# Editing a minibinder against a ribonuclease P protein

The target is the ribonuclease P protein component of a Lentimicrobiaceae bacterium.

Target sequence: MGYTFKKDEKLCSKTHIDSLFANGSSDLVYPFRILAMEIDSMEEPHVQVLISVSKRNFKSAVKRNAIKRRIREAYRRNKHMILSAYDNNSDKRLLIAFIYTAKTIVESSYMEQKLILILQRLTDKDVKINR

Starting binder: SMRITKEELKQDIIHLRKEYEKLKTQDPEIAELHKKFFEKFDKLETFEDKKREFLDFQELMYNISKKYILQ

Co-folded model of the target and the binder:
């Protein structure tokens, strides 16, 4: 019985989502586009995640949900990598969007390998801040 | 920043070729974009040129799909 993915860890705020898409740093790590930004917050959760799969690329809701589930599981297993940077003393919250841009379903091992790479880059204080 | 290594690009391209082969029957319009990408990509000689072309193609794919991401 491993790590949980709590309901409040899901990014749902329309205001925050709009800001993330407008102002967030953008990175390309095939098969993902990653958006990230920090906001001021003294309260848990310290990281919130949006997972998105385009209806344009996958018309079947079953397929889209399967892809989202694979991404959630990969994140759940590896989120400790990013949560350690945002411990109880943080006055910041990290917002992340994992946007699946590939047109086919890549193998789960490759997907998880790339998600680990993304989290490593984010923990290296590589939250993309545009200059 | 897009700090893709030579090995990462190689592996990403392997996956993108598999994607192209599946798309030929599943979505010929998108497959044509992949075909044009590989025609140019395969002629490029340096890692930096190949990387730029790959990143530009991924940006194109994102832009095609992005209005459907939040729906």
């Amino acid at each position: 019985m491993g790590y949980t993915f709590k309901k409040d860890e899901k990014l749902c705020s329309k205001t925050h989502i709009d800001s993330l898409f407008a102002n967030g740093s953008s990175d390309l790590v095939y098969p993902f586009r990653i958006l990230a930004m920090e906001i001021d917050s003294m309260e848990e959760p310290h990281v919130q995640v949006l997972i998105s799969v385009s209806k344009r690329n996958f018309k079947s809701a079953v397929k889209r949900n399967a892809i989202k589930r694979r991404i959630r599981e990969a994140y759940r297993r590896n989120k400790h990598m990013i949560l350690s940077a945002y411990d109880n003393n943080s006055d910041k919250r990290l917002l992340i969007a994992f946007i699946y841009t590939a047109k086919t379903i890549v193998e789960s091992s490759y997907m998880e390998q790339k998600l680990i790479l993304i989290l490593q880059r984010l923990t290296d204080k590589d939250v993309k801040i545009n200059r | 920043s897009m700090r893709i290594t030579k090995e990462e690009l190689k592996q990403d391209i392997i996956h993108l070729r598999k994607e192209y082969e599946k798309l030929k029957t599943q979505d010929p319009e998108i497959a044509e974009l992949h075909k044009k990408f590989f025609e140019k990509f395969d002629k490029l000689e340096t890692f930096e040129d190949k990387k730029r072309e790959f990143l530009d193609f991924q940006e194109l794919m994102y832009n095609i799909s992005k209005k459907y991401i939040l729906q």

All structures and outcomes below are computed predictions, and none has been checked by experiment.

## D12Y/E59I

With the starting binder as the template, D12Y/E59I is predicted to weaken binding greatly. Binder Asp12 normally touches target Tyr30, hydrogen-bonds to Tyr110 and forms a salt bridge with Lys114, while binder Glu59 pairs with target Arg33. The design cannot be placed reliably, plausibly because both charge pairs are removed.

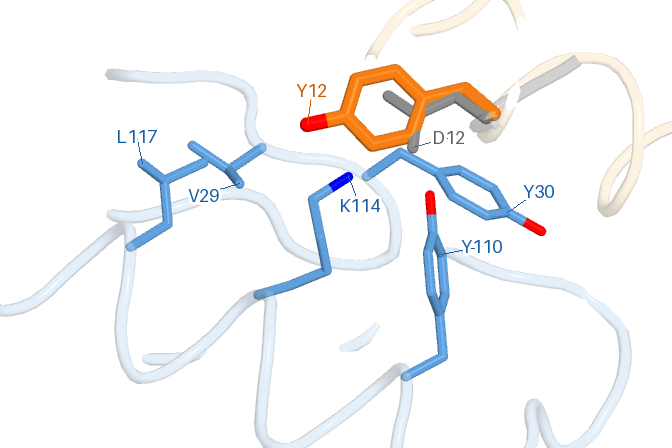
D12Y overlaid on the template's pose near target Tyr30, Tyr110 and Lys114, with the old side chain gray, the new one orange and target residues blue. Here and below, any dashes link polar atoms that lie close in one sampled model; some don't hold up in repeat predictions, and the text doesn't count them.

## Q58I/K66L

Q58I/K66L is predicted to weaken binding. Binder Ile58 lies against target Leu28 and Tyr30, as the glutamine does, and binder position 66 makes no lasting contact either way. The β-branched isoleucine may suit helix 3 poorly, but the contacts offer no clear explanation.

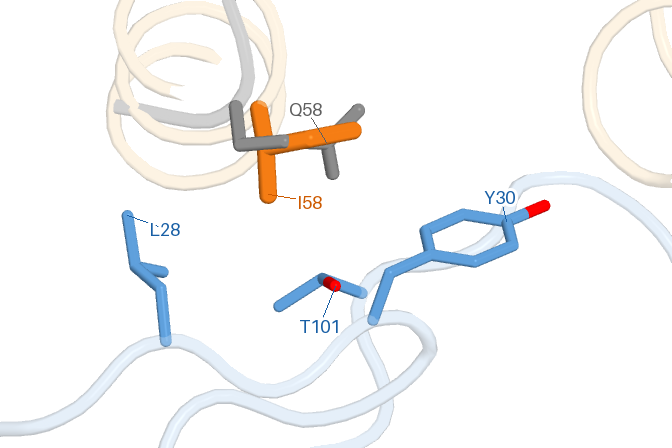
Q58I beside target Leu28, Tyr30 and Thr101.

## L23Y/Q58Y

Predicted binding weakens with L23Y/Q58Y. Binder position 23 stays against target Lys103. Binder Tyr58 keeps the glutamine's partners and adds hydrogen bonds to target Thr101 and the backbone of Pro31 and Ala102, while binder Ser65 loses its backbone hydrogen bond to target Ser54. The cost of fitting larger rings may outweigh the added contacts.

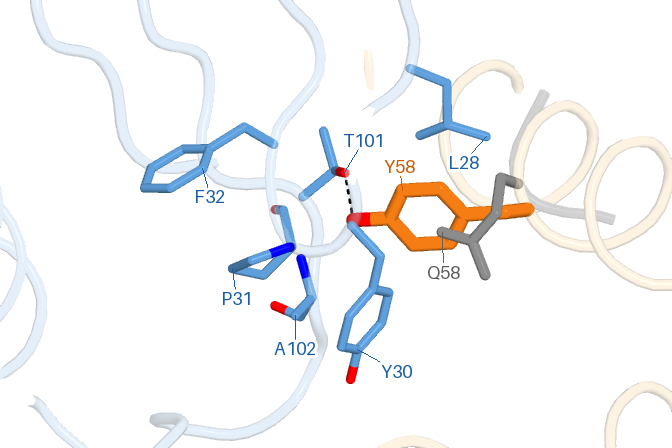
Q58Y among target Leu28, Tyr30, Pro31, Thr101 and Ala102.

## L23Y/E59Y

L23Y/E59Y is also predicted to weaken binding. Binder Tyr23 again touches target Lys103, and binder Tyr59 trades the salt bridge with target Arg33 for packing against Leu28. Either the lost charge pair or the tyrosine at 23 could be responsible.

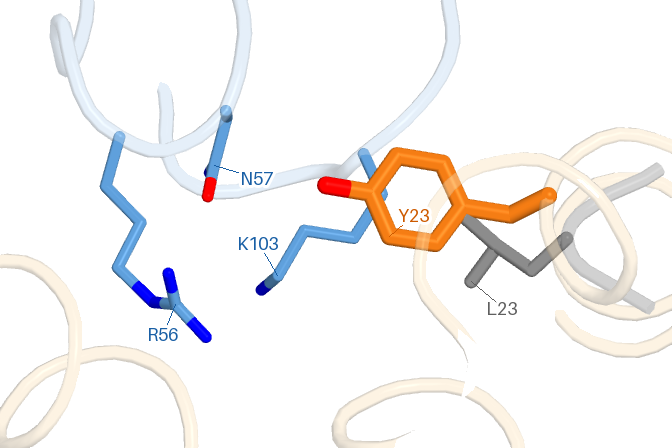
L23Y near target Arg56, Asn57 and Lys103.

## E8A/I69A

For E8A/I69A, the prediction is weaker binding. Binder Ala8 cannot keep the salt bridge to target Arg121. Binder Ile69 rests on target Phe21 and Ile99 and makes a backbone hydrogen bond to Ser52, whereas alanine only grazes Ser52. Charged and hydrophobic contacts disappear together, so their shares are unknown.

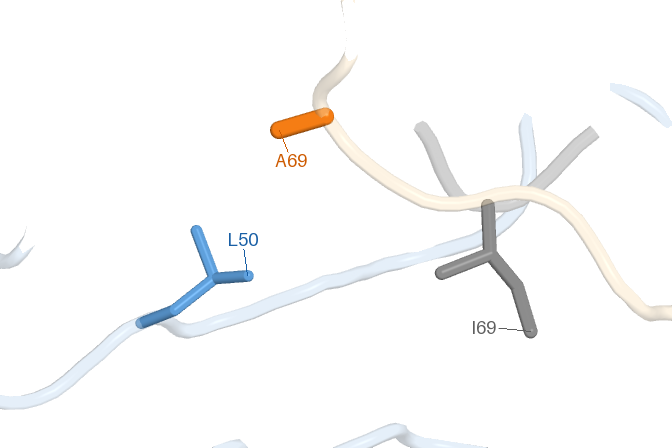
I69A near target Leu50, with the old binder overlaid on the new pose.

## M2L/E19K

M2L/E19K is predicted to weaken binding sharply, and the design has no dependable placement. Binder Met2 has no stable partner, but binder Glu19 sits against target residues 102–104 and hydrogen-bonds to Tyr30 and the Lys103 backbone. A lysine cannot accept such bonds and brings a like charge near target Lys103, making E19K the likelier cause.

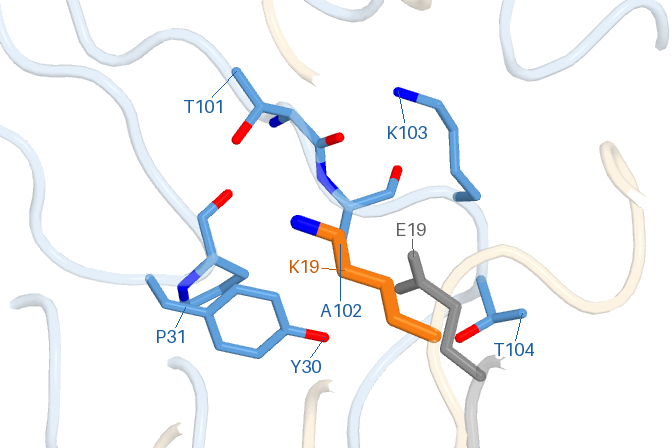
E19K overlaid on the template's pose near target Tyr30, Ala102, Lys103 and Thr104.

## L55D

L55D leaves predicted binding about the same and is not kept. Binder Leu55 packs against target Leu28, which aspartate hardly reaches. Helix 1 of the binder loses some contacts with target Tyr30 and Tyr110, while binder Met2 gains target Asp27, Val29 and Ile118, perhaps in compensation.

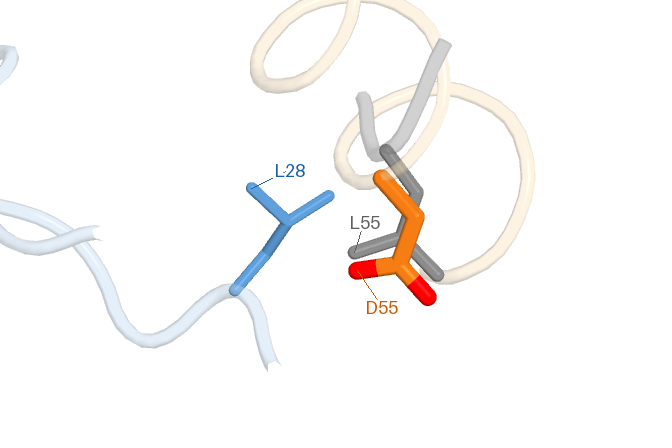
L55D beside target Leu28.

## D12Q/H15M

Much weaker binding is predicted for D12Q/H15M, whose position on the target is uncertain. Glutamine lacks the charge that pairs binder Asp12 with target Lys114. Methionine replaces binder His15, whose ring meets target Tyr30 and Tyr110 and hydrogen-bonds to Glu107. This polar patch probably helps to locate helix 1.

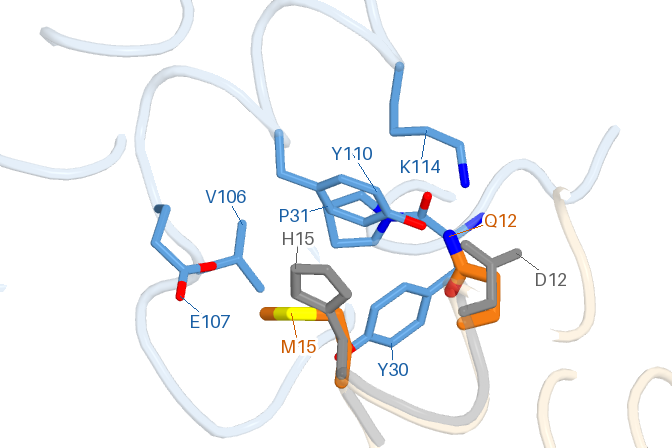
D12Q/H15M overlaid on the template's pose near target Tyr30, Glu107, Tyr110 and Lys114.

## D12N/L23F

D12N/L23F is predicted to weaken binding greatly. Binder Asn12 still touches target Tyr30, but loses Tyr110 and holds Lys114 by a hydrogen bond instead of a salt bridge. Binder Phe23 keeps the contact with target Lys103. Asparagine is close to aspartate in size, which suggests that charge matters here, although L23F may contribute.

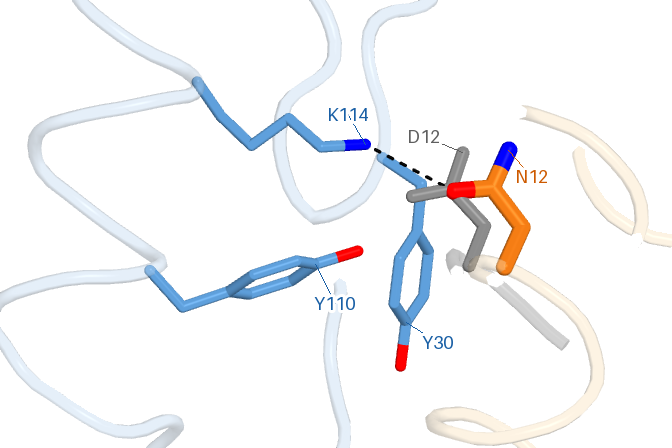
D12N with target Tyr30, Tyr110 and Lys114.

## L55F/Q58L

L55F/Q58L is predicted to strengthen binding, and this design becomes the template. The partners are unchanged: binder Phe55 meets target Leu28, and binder Leu58 meets target Leu28 and Tyr30. The new pair plausibly covers this nonpolar patch better, though neither edit is tested alone.

Elsewhere, binder Leu16 reaches target Tyr30, binder Glu19 shifts a hydrogen bond from target Tyr30 to the Thr104 backbone, and binder Glu8 loses its salt bridge.

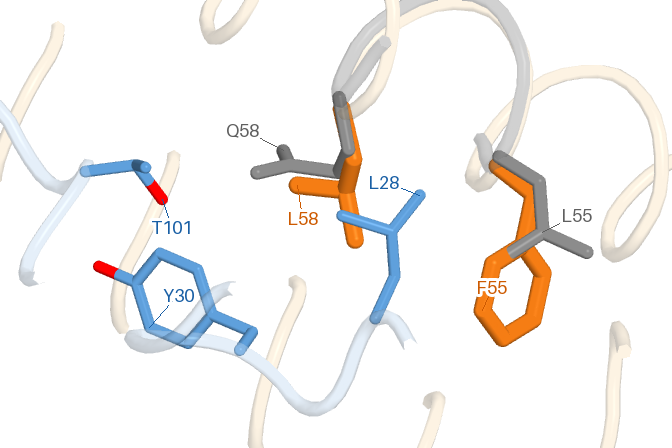
L55F/Q58L beside target Leu28, Tyr30 and Thr101.

## E19L/L23F

With E19L/L23F, predicted binding weakens greatly and no reliable pose emerges. Leucine cannot reproduce the hydrogen bonds from binder Glu19 to the backbone of target Lys103 and Thr104, a likely reason for the loss. The bulkier binder Phe23, replacing a leucine against that same lysine, may add to it.

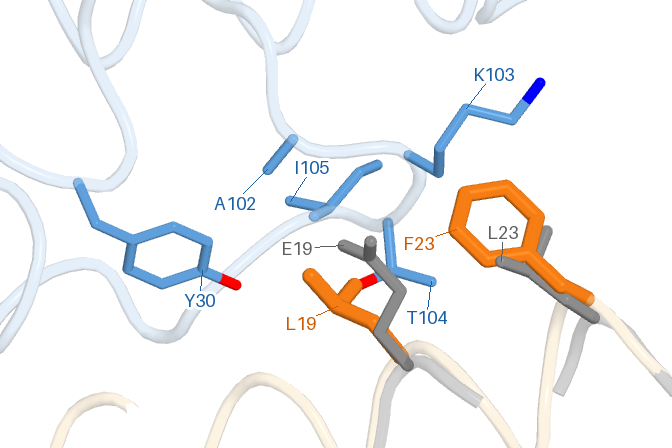
E19L/L23F overlaid on the template's pose near target Tyr30, Lys103 and Thr104.

## H34F

Stronger binding is predicted for H34F, which joins the template. Binder His34 has no consistent target contact, whereas phenylalanine packs against target Lys103, probably along the hydrocarbon part of its side chain. Binder Glu19 also regains its hydrogen bond to target Tyr30, although binder Asp27 loses its salt bridge to target Arg56.

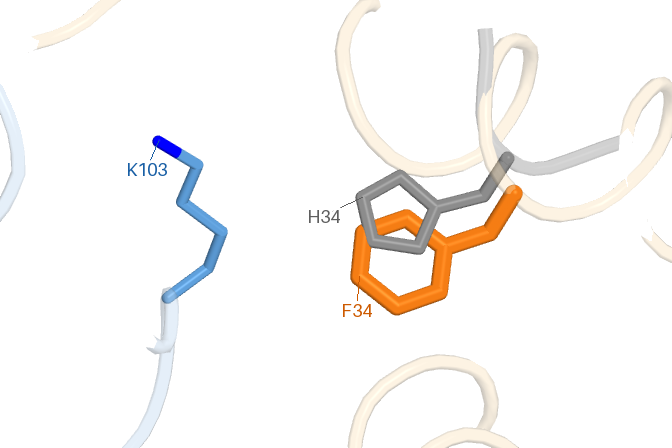
H34F beside target Lys103.

## Y62M/S65N

Y62M/S65N makes little difference to predicted binding, so the template stands. Binder Met62 keeps target Arg33 and Thr101 and exchanges Ile99 for Leu28. Binder Asn65 touches target Arg56 and hydrogen-bonds to Asn57, where serine makes only glancing contacts. Loss of the salt bridge between binder Glu59 and target Arg33 may offset these gains.

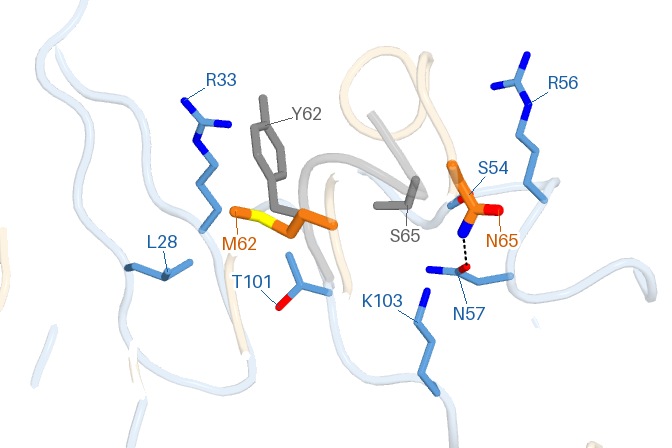
Y62M/S65N among target Leu28, Arg33, Arg56, Asn57 and Thr101.

## D12E/I64L

D12E/I64L is predicted to weaken binding sharply. Binder Glu12 retains a hydrogen bond to target Tyr110 and the salt bridge to Lys114, but loses the Tyr30 packing and the backbone hydrogen bond to Tyr110. Binder Glu19 also parts from target Tyr30, while binder Leu64 engages target Arg56 and Lys103 more closely than isoleucine. The longer acid may displace helix 1, though its effect is not isolated.

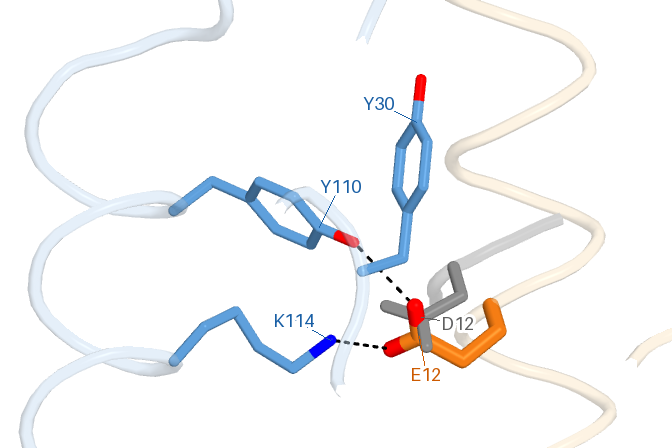
D12E with target Tyr30, Tyr110 and Lys114.

## Y68S

Predicted binding is essentially unchanged by Y68S, which is not carried forward. Binder Tyr68 leans on target Arg56, and serine touches target Ser54 and Lys55 instead. The ring appears dispensable at this loop position.

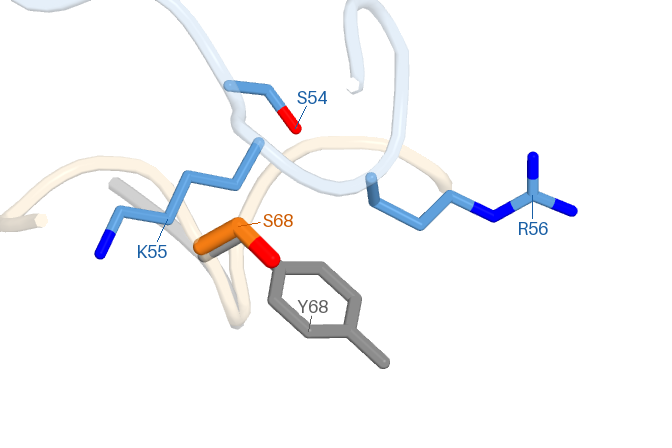
Y68S near target Ser54, Lys55 and Arg56.

## S65D/K67P

S65D/K67P is predicted to strengthen binding, and both edits enter the template. Binder Ser65 only brushes target Ser54, Asn57 and Lys103; aspartate packs against the first, hydrogen-bonds to the second and forms a salt bridge with the third. Binder Pro67, like the lysine, has no lasting contact, but binder Tyr68 gains a main-chain hydrogen bond with target Lys55. An acid plausibly suits this basic surface and proline may stiffen the loop, so either could help.

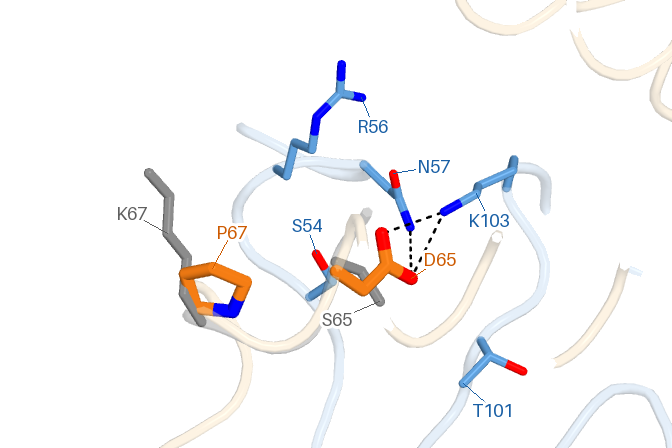
S65D/K67P near target Ser54, Arg56, Asn57 and Lys103.

## K43A

K43A has no appreciable effect on predicted binding and is not adopted. Binder position 43, in helix 2, makes no sustained target contact as either lysine or alanine.

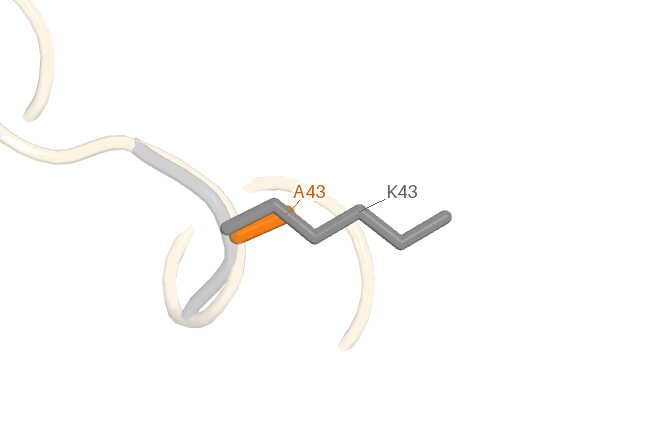
K43A, with no target residue close enough to be drawn.

## What the target favors

The best design carries H34F/L55F/Q58L/S65D/K67P. Its interface is modelled with confidence, and it is predicted to bind far more strongly than the starting binder.

Final binder: SMRITKEELKQDIIHLRKEYEKLKTQDPEIAELFKKFFEKFDKLETFEDKKREFFDFLELMYNIDKPYILQ

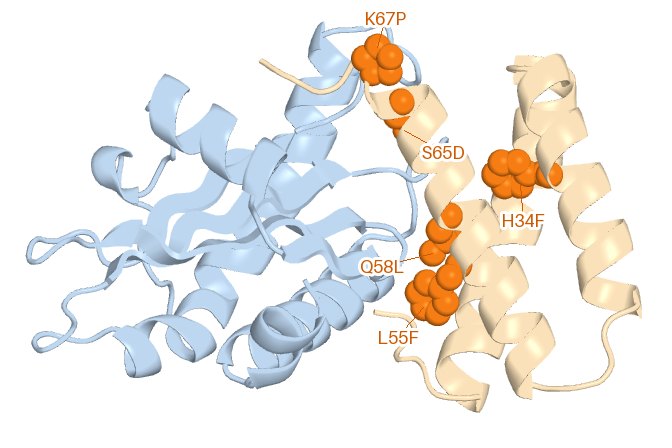
The final complex, with the target pale blue, the binder pale orange and side chains that differ from the start as orange spheres.

The predictions favor two acids on binder helix 1: Asp12 against target Tyr30, Tyr110 and Lys114, and Glu19 against target Tyr30 and the backbone of Lys103 and Thr104. Every design that replaces either is predicted to bind far more weakly, even with a conservative substitute at 12, though each also carries a second edit.

Nonpolar side chains are favored nearby, with binder Phe55 and Leu58 together over target Leu28 and Tyr30, and binder Phe34 on target Lys103. Binder Ile69, on target Phe21 and Ile99, is probably worth keeping. Binder Asp65, accompanied by Pro67, is favored beside target Asn57 and Lys103, while binder positions 43 and 68 tolerate smaller residues.

On the evidence of paired edits, the predictions discourage aromatic residues at binder position 23, isoleucine or tyrosine at 58, and hydrophobic replacements for Glu59, the partner of target Arg33.